Interviewer: The target is an NYN domain-containing protein, with this sequence: MGFDILVDGYNVIKNNAMFKYVEGKSQAEARNLLIKQLKNRYRNTTDRVVVVFDGKGGREQMQHIDHICVIYSKYGETADSVIARLATEANDKGVEVMMYSDDGEVKRSVIEQGGHALTTRGLVSSLNAAPQDVLQRSEYRQEMRRVYGIDPTYKYQQDNEEFNTPSPPRKGKSSRRYKSMRVDRKTLKHK

The starting design is a 93-residue minibinder: MKEQLKEFIRELIEEKELEEAKEFLSKIWAYIVENGISSFKQLMDSLVKMATGDVELPEEGGYGDKLDAVNEEELWDAFDDFVEEVVEYLEEQ

Computed backbone of the complex, before any changes:
Amino acid sequence: MGFDILVDGYNVIKNNAMFKYVEGKSQAEARNLLIKQLKNRYRNTTDRVVVVFDGKGGREQMQHIDHICVIYSKYGETADSVIARLATEANDKGVEVMMYSDDGEVKRSVIEQGGHALTTRGLVSSLNAAPQDVLQRSEYRQEMRRVYGIDPTYKYQQDNEEFNTPSPPRKGKSSRRYKSMRVDRKTLKHK
Amino acid sequence: MKEQLKEFIRELIEEKELEEAKEFLSKIWAYIVENGISSFKQLMDSLVKMATGDVELPEEGGYGDKLDAVNEEELWDAFDDFVEEVVEYLEEQ
Repeated sequence: MGFDILVDGYNVIKNNAMFKYVEGKSQAEARNLLIKQLKNRYRNTTDRVVVVFDGKGGREQMQHIDHICVIYSKYGETADSVIARLATEANDKGVEVMMYSDDGEVKRSVIEQGGHALTTRGLVSSLNAAPQDVLQRSEYRQEMRRVYGIDPTYKYQQDNEEFNTPSPPRKGKSSRRYKSMRVDRKTLKHK
Repeated sequence: MKEQLKEFIRELIEEKELEEAKEFLSKIWAYIVENGISSFKQLMDSLVKMATGDVELPEEGGYGDKLDAVNEEELWDAFDDFVEEVVEYLEEQ
């Protein structure tokens, strides 16, 4: 059984250049782009992927696009609260959570439930990886979960490592994008 | 506009191995020239389509040998130079 992957939809969109550009043209297009990339990234995994957006309807709406569960929160409820509930439900079932958001309150909520909070940059980098790298990371991630209970999706750059720790206040400052390797033992990078 | 382009391309290459990243940048340049890209909007829209697989990069790069000797520690400085050259090229169109 894989991870429950919880994605804070608009947080990913607003914090990453390609999605933010597309959002400027159409928020619906940005959502569709994110969903399409998630579909491609997780196509060959056992992970349950849930992306959550703030909605404006009178009730929570759930859609499935292939194996991607898309949830729109109801009016007056935030994606944060939906994600917190989903993390609690996963913990109650003994399913490990990987949550992608840069929002400090969302991160803390997930960590308190025993889940892993990861950066949106880490997700987007994963979405942009070559298909073979995606397959290798999926298999490696399941092995790390089986043996160590951790997610090695962060890069050589140390700022993307958040195993059960609170997020630093200024995590993700862009100037560190060019650090080479020497971060923790993690995802194997050949060549 | 320049910063937006820089962040865009960085997102596309940061997971790539060194030689893949250099090849990708070279192919972006070839694409710009071969397709008559003349504005930031045209380039940004094309990069989005590349990320979704709706547009393919040329099989051959077109940025000369400017990236040949670049190593991992130099990549991001060379990337900054590449972005500057793209900006200058587009401003001349």

Designer: Nothing here comes from an assay; the structures and all effects on binding are computed predictions.

Interviewer: The first candidate carries V48M. Should that worry me or please me?

Designer: It should worry you: predicted binding is far worse. Binder Val48, on helix 3, rests against target Tyr21 and Val22, and with methionine there is no reliable bound structure. The longer side chain probably overfills a space suited to compact valine. The starting design remains the reference, our best so far.

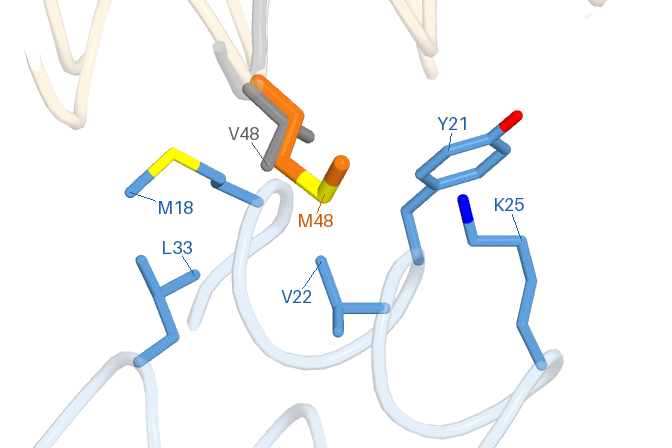
V48M, with the old side chain in gray, the new in orange, and target Met18, Tyr21, Val22 and Leu33 in blue. Each close-up shows one of several predicted models, with close polar atoms joined by dashes; the text follows the consensus of the predictions, so the two can differ.

Interviewer: Should D45Q go into an affinity-maturation round?

Designer: No, it is predicted to undermine binding. Binder Asp45, also on helix 3, touches and hydrogen-bonds to target Tyr21 and forms a salt bridge with target Lys25. Glutamine leaves the binder without a dependable placement. It can still make hydrogen bonds, so the missing charge or extra length may be responsible.

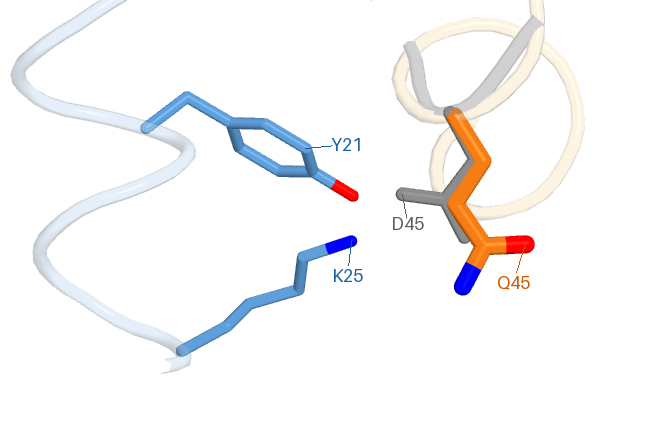
D45Q beside target Tyr21 and Lys25.

Interviewer: Suppose I introduce E17T. What happens to binding?

Designer: Predicted binding stays about level. The binder shifts, but neither glutamate nor threonine at this loop position keeps a lasting contact with the target. The reference stands.

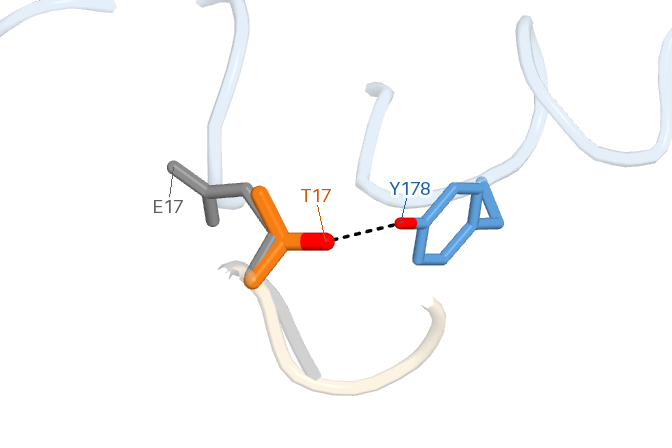
E17T with target Tyr178.

Interviewer: What consequence does F8W have?

Designer: Modelled binding becomes weaker. Binder Phe8, on helix 1, lies against target Ala17, Met18 and Tyr21; tryptophan keeps only the first two. As the binder shifts, its Glu11 loses hydrogen bonds to target Met18 and Asn128, and its Asp45 stops packing against target Tyr21. The larger ring seems to push neighbouring contacts out of register.

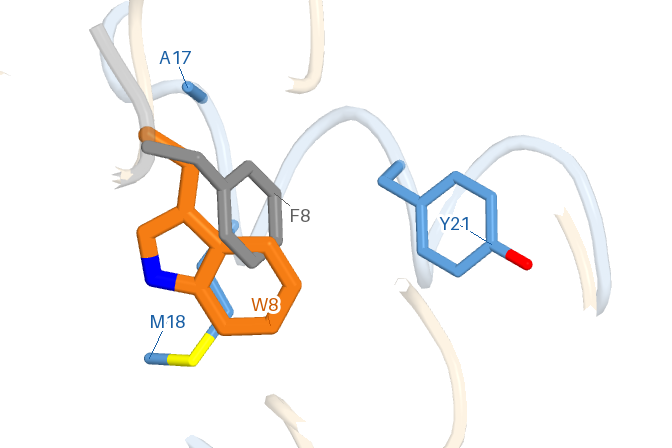
F8W beside target Ala17, Met18 and Tyr21.

Interviewer: How should I feel about D45S?

Designer: Concerned, because binding is predicted to worsen sharply. No convincing complex emerges. Serine is uncharged and shorter than aspartate, so it cannot form the salt bridge to target Lys25 and may not reach target Tyr21. Together with glutamine, it suggests that polarity alone is not enough here.

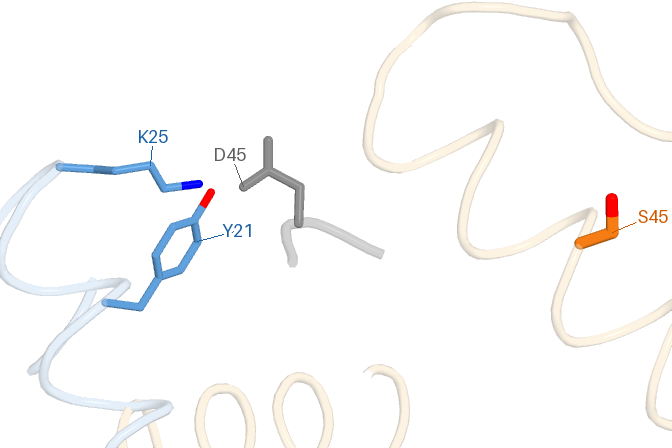
D45S with target Tyr21 and Lys25.

Interviewer: Should E7Y and E15R go forward together?

Designer: They are optional; predicted binding is much the same. Binder position 7, on helix 1, only grazes target Ala17 with either residue. In the binder's loop, Glu15 touches target Ser125 and pairs with target Arg137. Arginine gives up that salt bridge and lies against target Ser125 and Ser126, with the binder docked differently. Gains and losses may cancel, and neither replacement is kept.

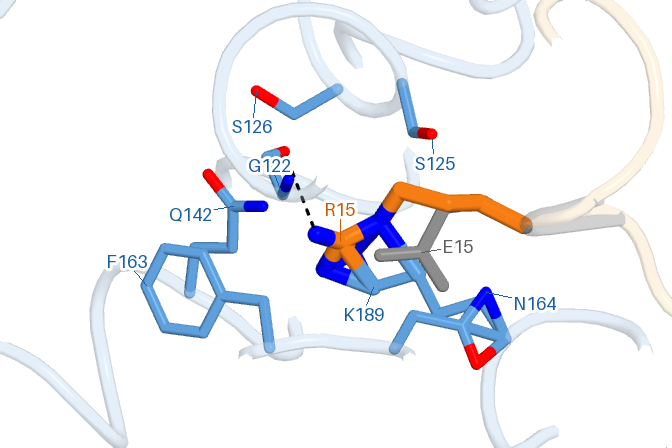
E15R among target residues including Gly122, Ser125 and Ser126.

Interviewer: If I put in E11F, what happens?

Designer: Computed binding decreases. Binder Glu11, on helix 1, sits against target Asn16 and Ala17 and hydrogen-bonds to the backbone of target Ala17 and Met18, while its own backbone bonds to target Asn128. Phenylalanine yields no trustworthy arrangement, plausibly because its ring cannot replace a carboxylate as a partner for backbone NH groups.

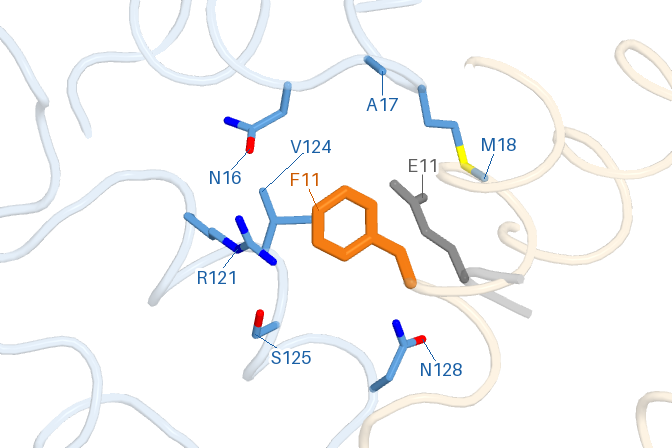
E11F near target Asn16, Ala17, Met18 and Asn128.

Interviewer: What effect does E17Q have on binding?

Designer: Essentially none is predicted. The binder adopts a different placement, yet glutamine, like glutamate and threonine at this loop position, finds no consistent partner on the target. The starting design is still the reference.

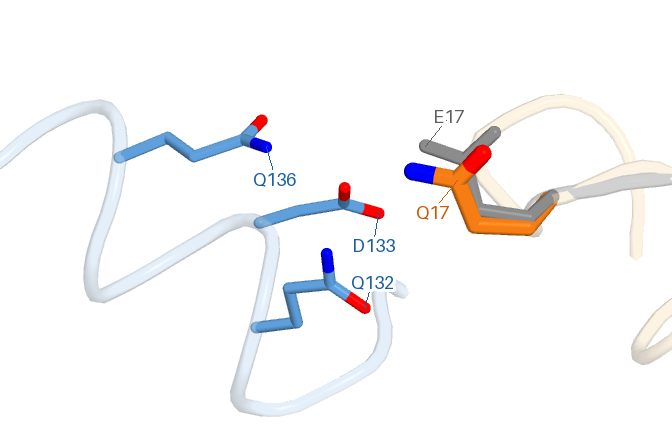
E17Q with target Gln132, Asp133 and Gln136.

Interviewer: Is R10E with D45F cause for concern or for hope?

Designer: Concern: expected binding is far worse, with no reliable complex. Binder Arg10, on helix 1, only brushes target Arg121, whereas phenylalanine at 45 can make neither the salt bridge to target Lys25 nor the hydrogen bond to target Tyr21. The other Asp45 candidates make D45F the likelier cause, but this pair does not separate the two.

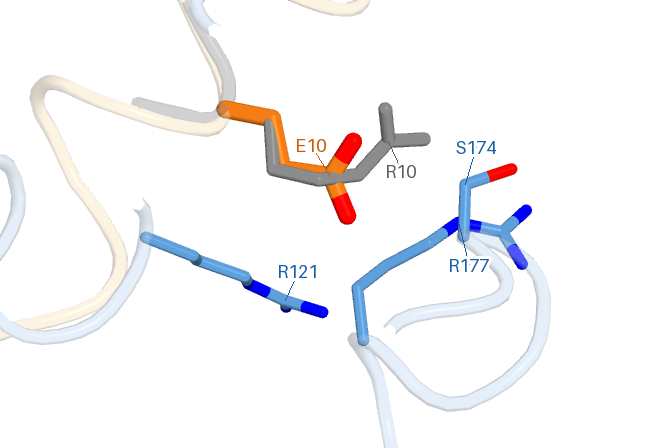
R10E with target Arg121, Ser174 and Arg177.

Interviewer: Does T52A belong in a maturation round?

Designer: Yes, it gives a large predicted boost and becomes the new reference. Threonine and alanine at this helix 3 position both make only glancing contact with target Leu33 and Lys36, so the local contacts don't explain the gain. The binder does dock differently. Alanine is smaller and favors a helix more than threonine does, and either property might help it settle.

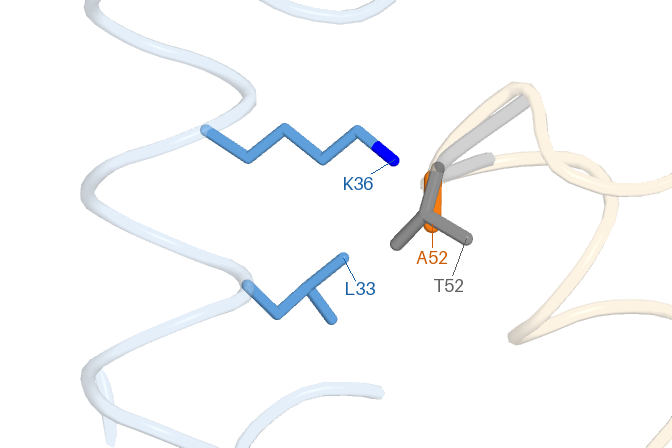
T52A beside target Leu33 and Lys36.

Interviewer: Say I add F8M and A51S to that. What happens?

Designer: Predicted binding increases, and both join the reference. Binder Met8 covers target Ala17, Met18 and Tyr21 as phenylalanine does, with a more flexible chain. On helix 3, Ser51 retains alanine's contact with target Met18 and its backbone hydrogen bond to target Gln37, and adds a side-chain bond to that glutamine.

The binder also shifts: its Gln4 meets target Tyr21, its Glu11 meets target Asn16 and its Glu15 gains a salt bridge to target Arg137, while its Glu7 eases off target Ala17. Neither replacement can take the credit alone.

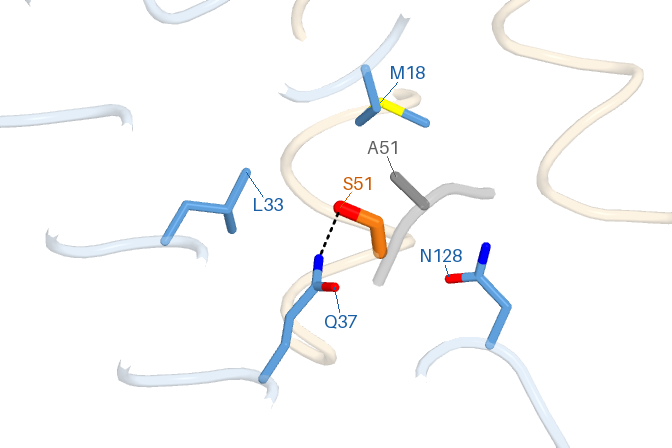
A51S among target Met18, Leu33, Gln37 and Asn128.

Interviewer: What follows from E7N?

Designer: Modelled binding is about unchanged, so the reference stays. Asparagine, like glutamate, merely skims target Ala17 from helix 1. The binder moves and its Glu15 loses the salt bridge to target Arg137, which suggests that bridge contributes little.

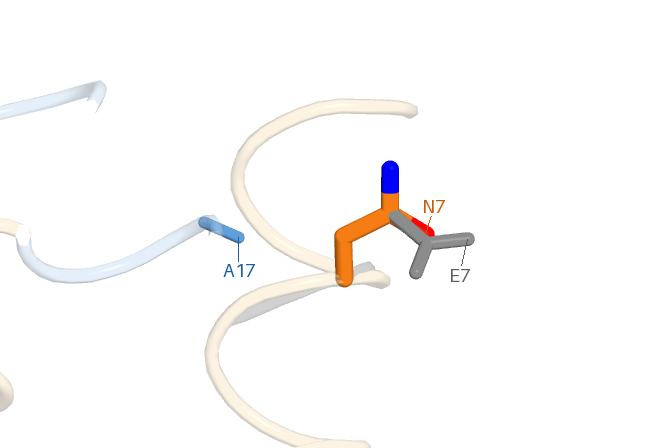
E7N beside target Ala17.

Interviewer: Should I be uneasy or optimistic about V48K?

Designer: Uneasy, as binding is predicted to fall steeply. In the reference, binder Val48 nestles among target Met18, Tyr21 and Val22; with lysine, no credible placement emerges. Burying a charge in that greasy patch is probably costly, and since methionine also fares badly, length may matter too.

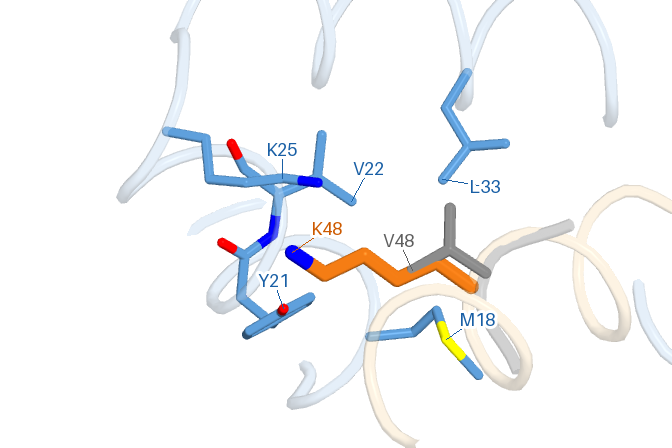
V48K among target Met18, Tyr21, Val22, Lys25 and Leu33.

Interviewer: Should E91M be carried forward?

Designer: It is optional, with no clear change in predicted binding, and it is left out. The binder shifts, but this helix 4 position has no persistent target contact with either side chain.

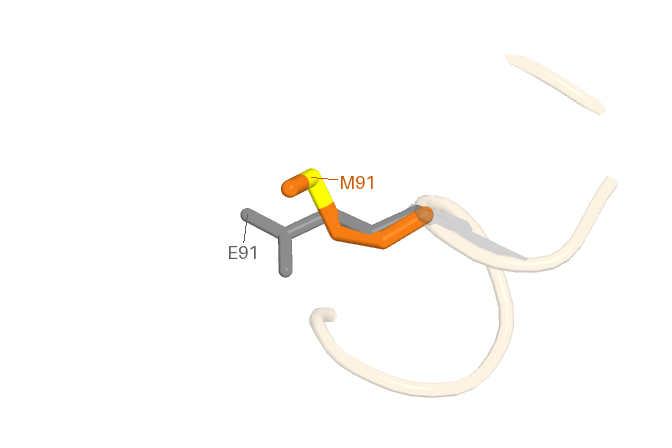
E91M, with no target residue close enough to be drawn.

Interviewer: What happens if I introduce S51R?

Designer: Computed binding decreases greatly. Arginine preserves serine's contact with target Met18 and the hydrogen bonds to target Gln37, and adds packing against Gln37 and bonds to target Asn128 and the backbone of target Val124. But the binder shifts: its Glu11 comes away from target Val124, and its Ala52 trades packing against target Lys36 for a backbone hydrogen bond.

Those contacts don't readily explain so large a drop. Fitting a long, charged side chain into a site suited to small ones may cost more than the new bonds return.

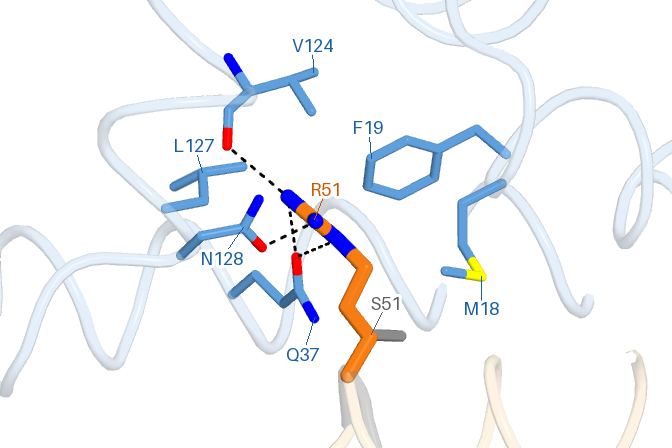
S51R among target Met18, Gln37, Val124 and Asn128.

Interviewer: What consequence does E15G have?

Designer: Predicted binding becomes stronger, and this candidate is the new reference. Binder Glu15 rests against target Ser125 and Ala129 and pairs with target Arg137; glycine only brushes the first two and has no salt bridge. With the binder shifted, its Glu14 loses a hydrogen bond to target Ser125, while its Lys16 gains one to the backbone of target Asn128. Glycine's backbone freedom may let the loop sit more comfortably, outweighing the lost contacts.

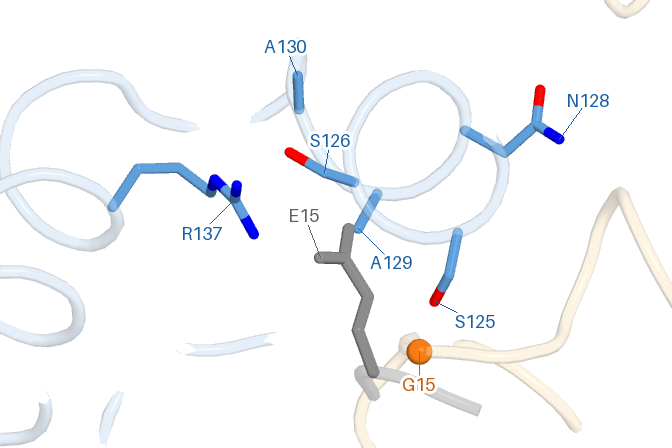
E15G near target Ser125, Asn128, Ala129 and Arg137.

Interviewer: And Q4M with E11W, should I welcome that pair or be wary?

Designer: Be wary; binding is predicted to worsen, so neither is kept. On helix 1, Met4 keeps glutamine's contact with target Tyr21 and adds target Ala17. Trp11 lies against target Met18, Phe19, Gln37, Val124 and Asn128 and keeps its backbone bond to Asn128, but loses glutamate's hold on target Asn16, Ala17 and the Met18 backbone.

In the shifted complex, binder Glu14 gains contacts while binder Leu47 leaves target Met18. As with E11F, losing the bonds to the target's backbone is a plausible cause, though Q4M may contribute.

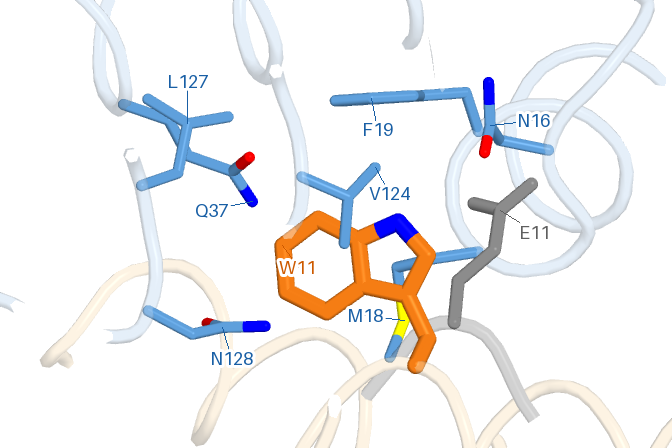
E11W among target Met18, Phe19, Gln37, Val124 and Asn128.

Interviewer: Which design is best overall?

Designer: The one combining F8M, E15G, A51S and T52A. It is predicted to bind far better than the start, and its interface is modelled with confidence. Its sequence is: MKEQLKEMIRELIEGKELEEAKEFLSKIWAYIVENGISSFKQLMDSLVKMSAGDVELPEEGGYGDKLDAVNEEELWDAFDDFVEEVVEYLEEQ

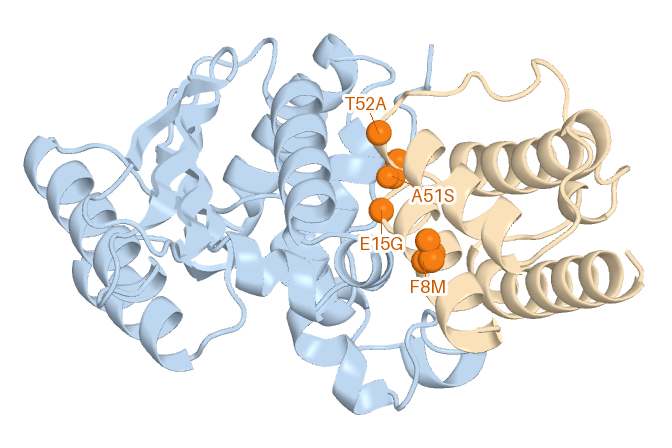
The final complex, with the target in pale blue, the binder in pale orange and side chains that differ from the start as orange spheres.

Interviewer: So what does this target want from a binder?

Designer: The predictions favor a closely fitted hydrophobic surface over target Ala17, Met18, Tyr21 and Val22. The binder supplies compact valine at 48 and methionine or phenylalanine at 8, supported by Leu12, Met44 and Leu47.

Around that patch, they favor specific polar partners: binder Glu11 for the backbone of target Ala17 and Met18, and binder Asp45 for target Tyr21 and Lys25. Binder Glu14 and Asp54 also pair with target Arg121 and Lys36, though no candidate tests them. Small residues suit the other sensitive binder positions, with serine at 51 facing target Gln37, alanine at 52 and glycine in the loop at 15.

The predictions argue against long side chains at binder position 48, arginine at 51, tryptophan at 8, aromatic rings at 11 and giving up the aspartate at 45. Binder positions 7, 17 and 91 appear tolerant of the replacements tried. Extra contacts alone are a poor guide here, since fit seems to matter more.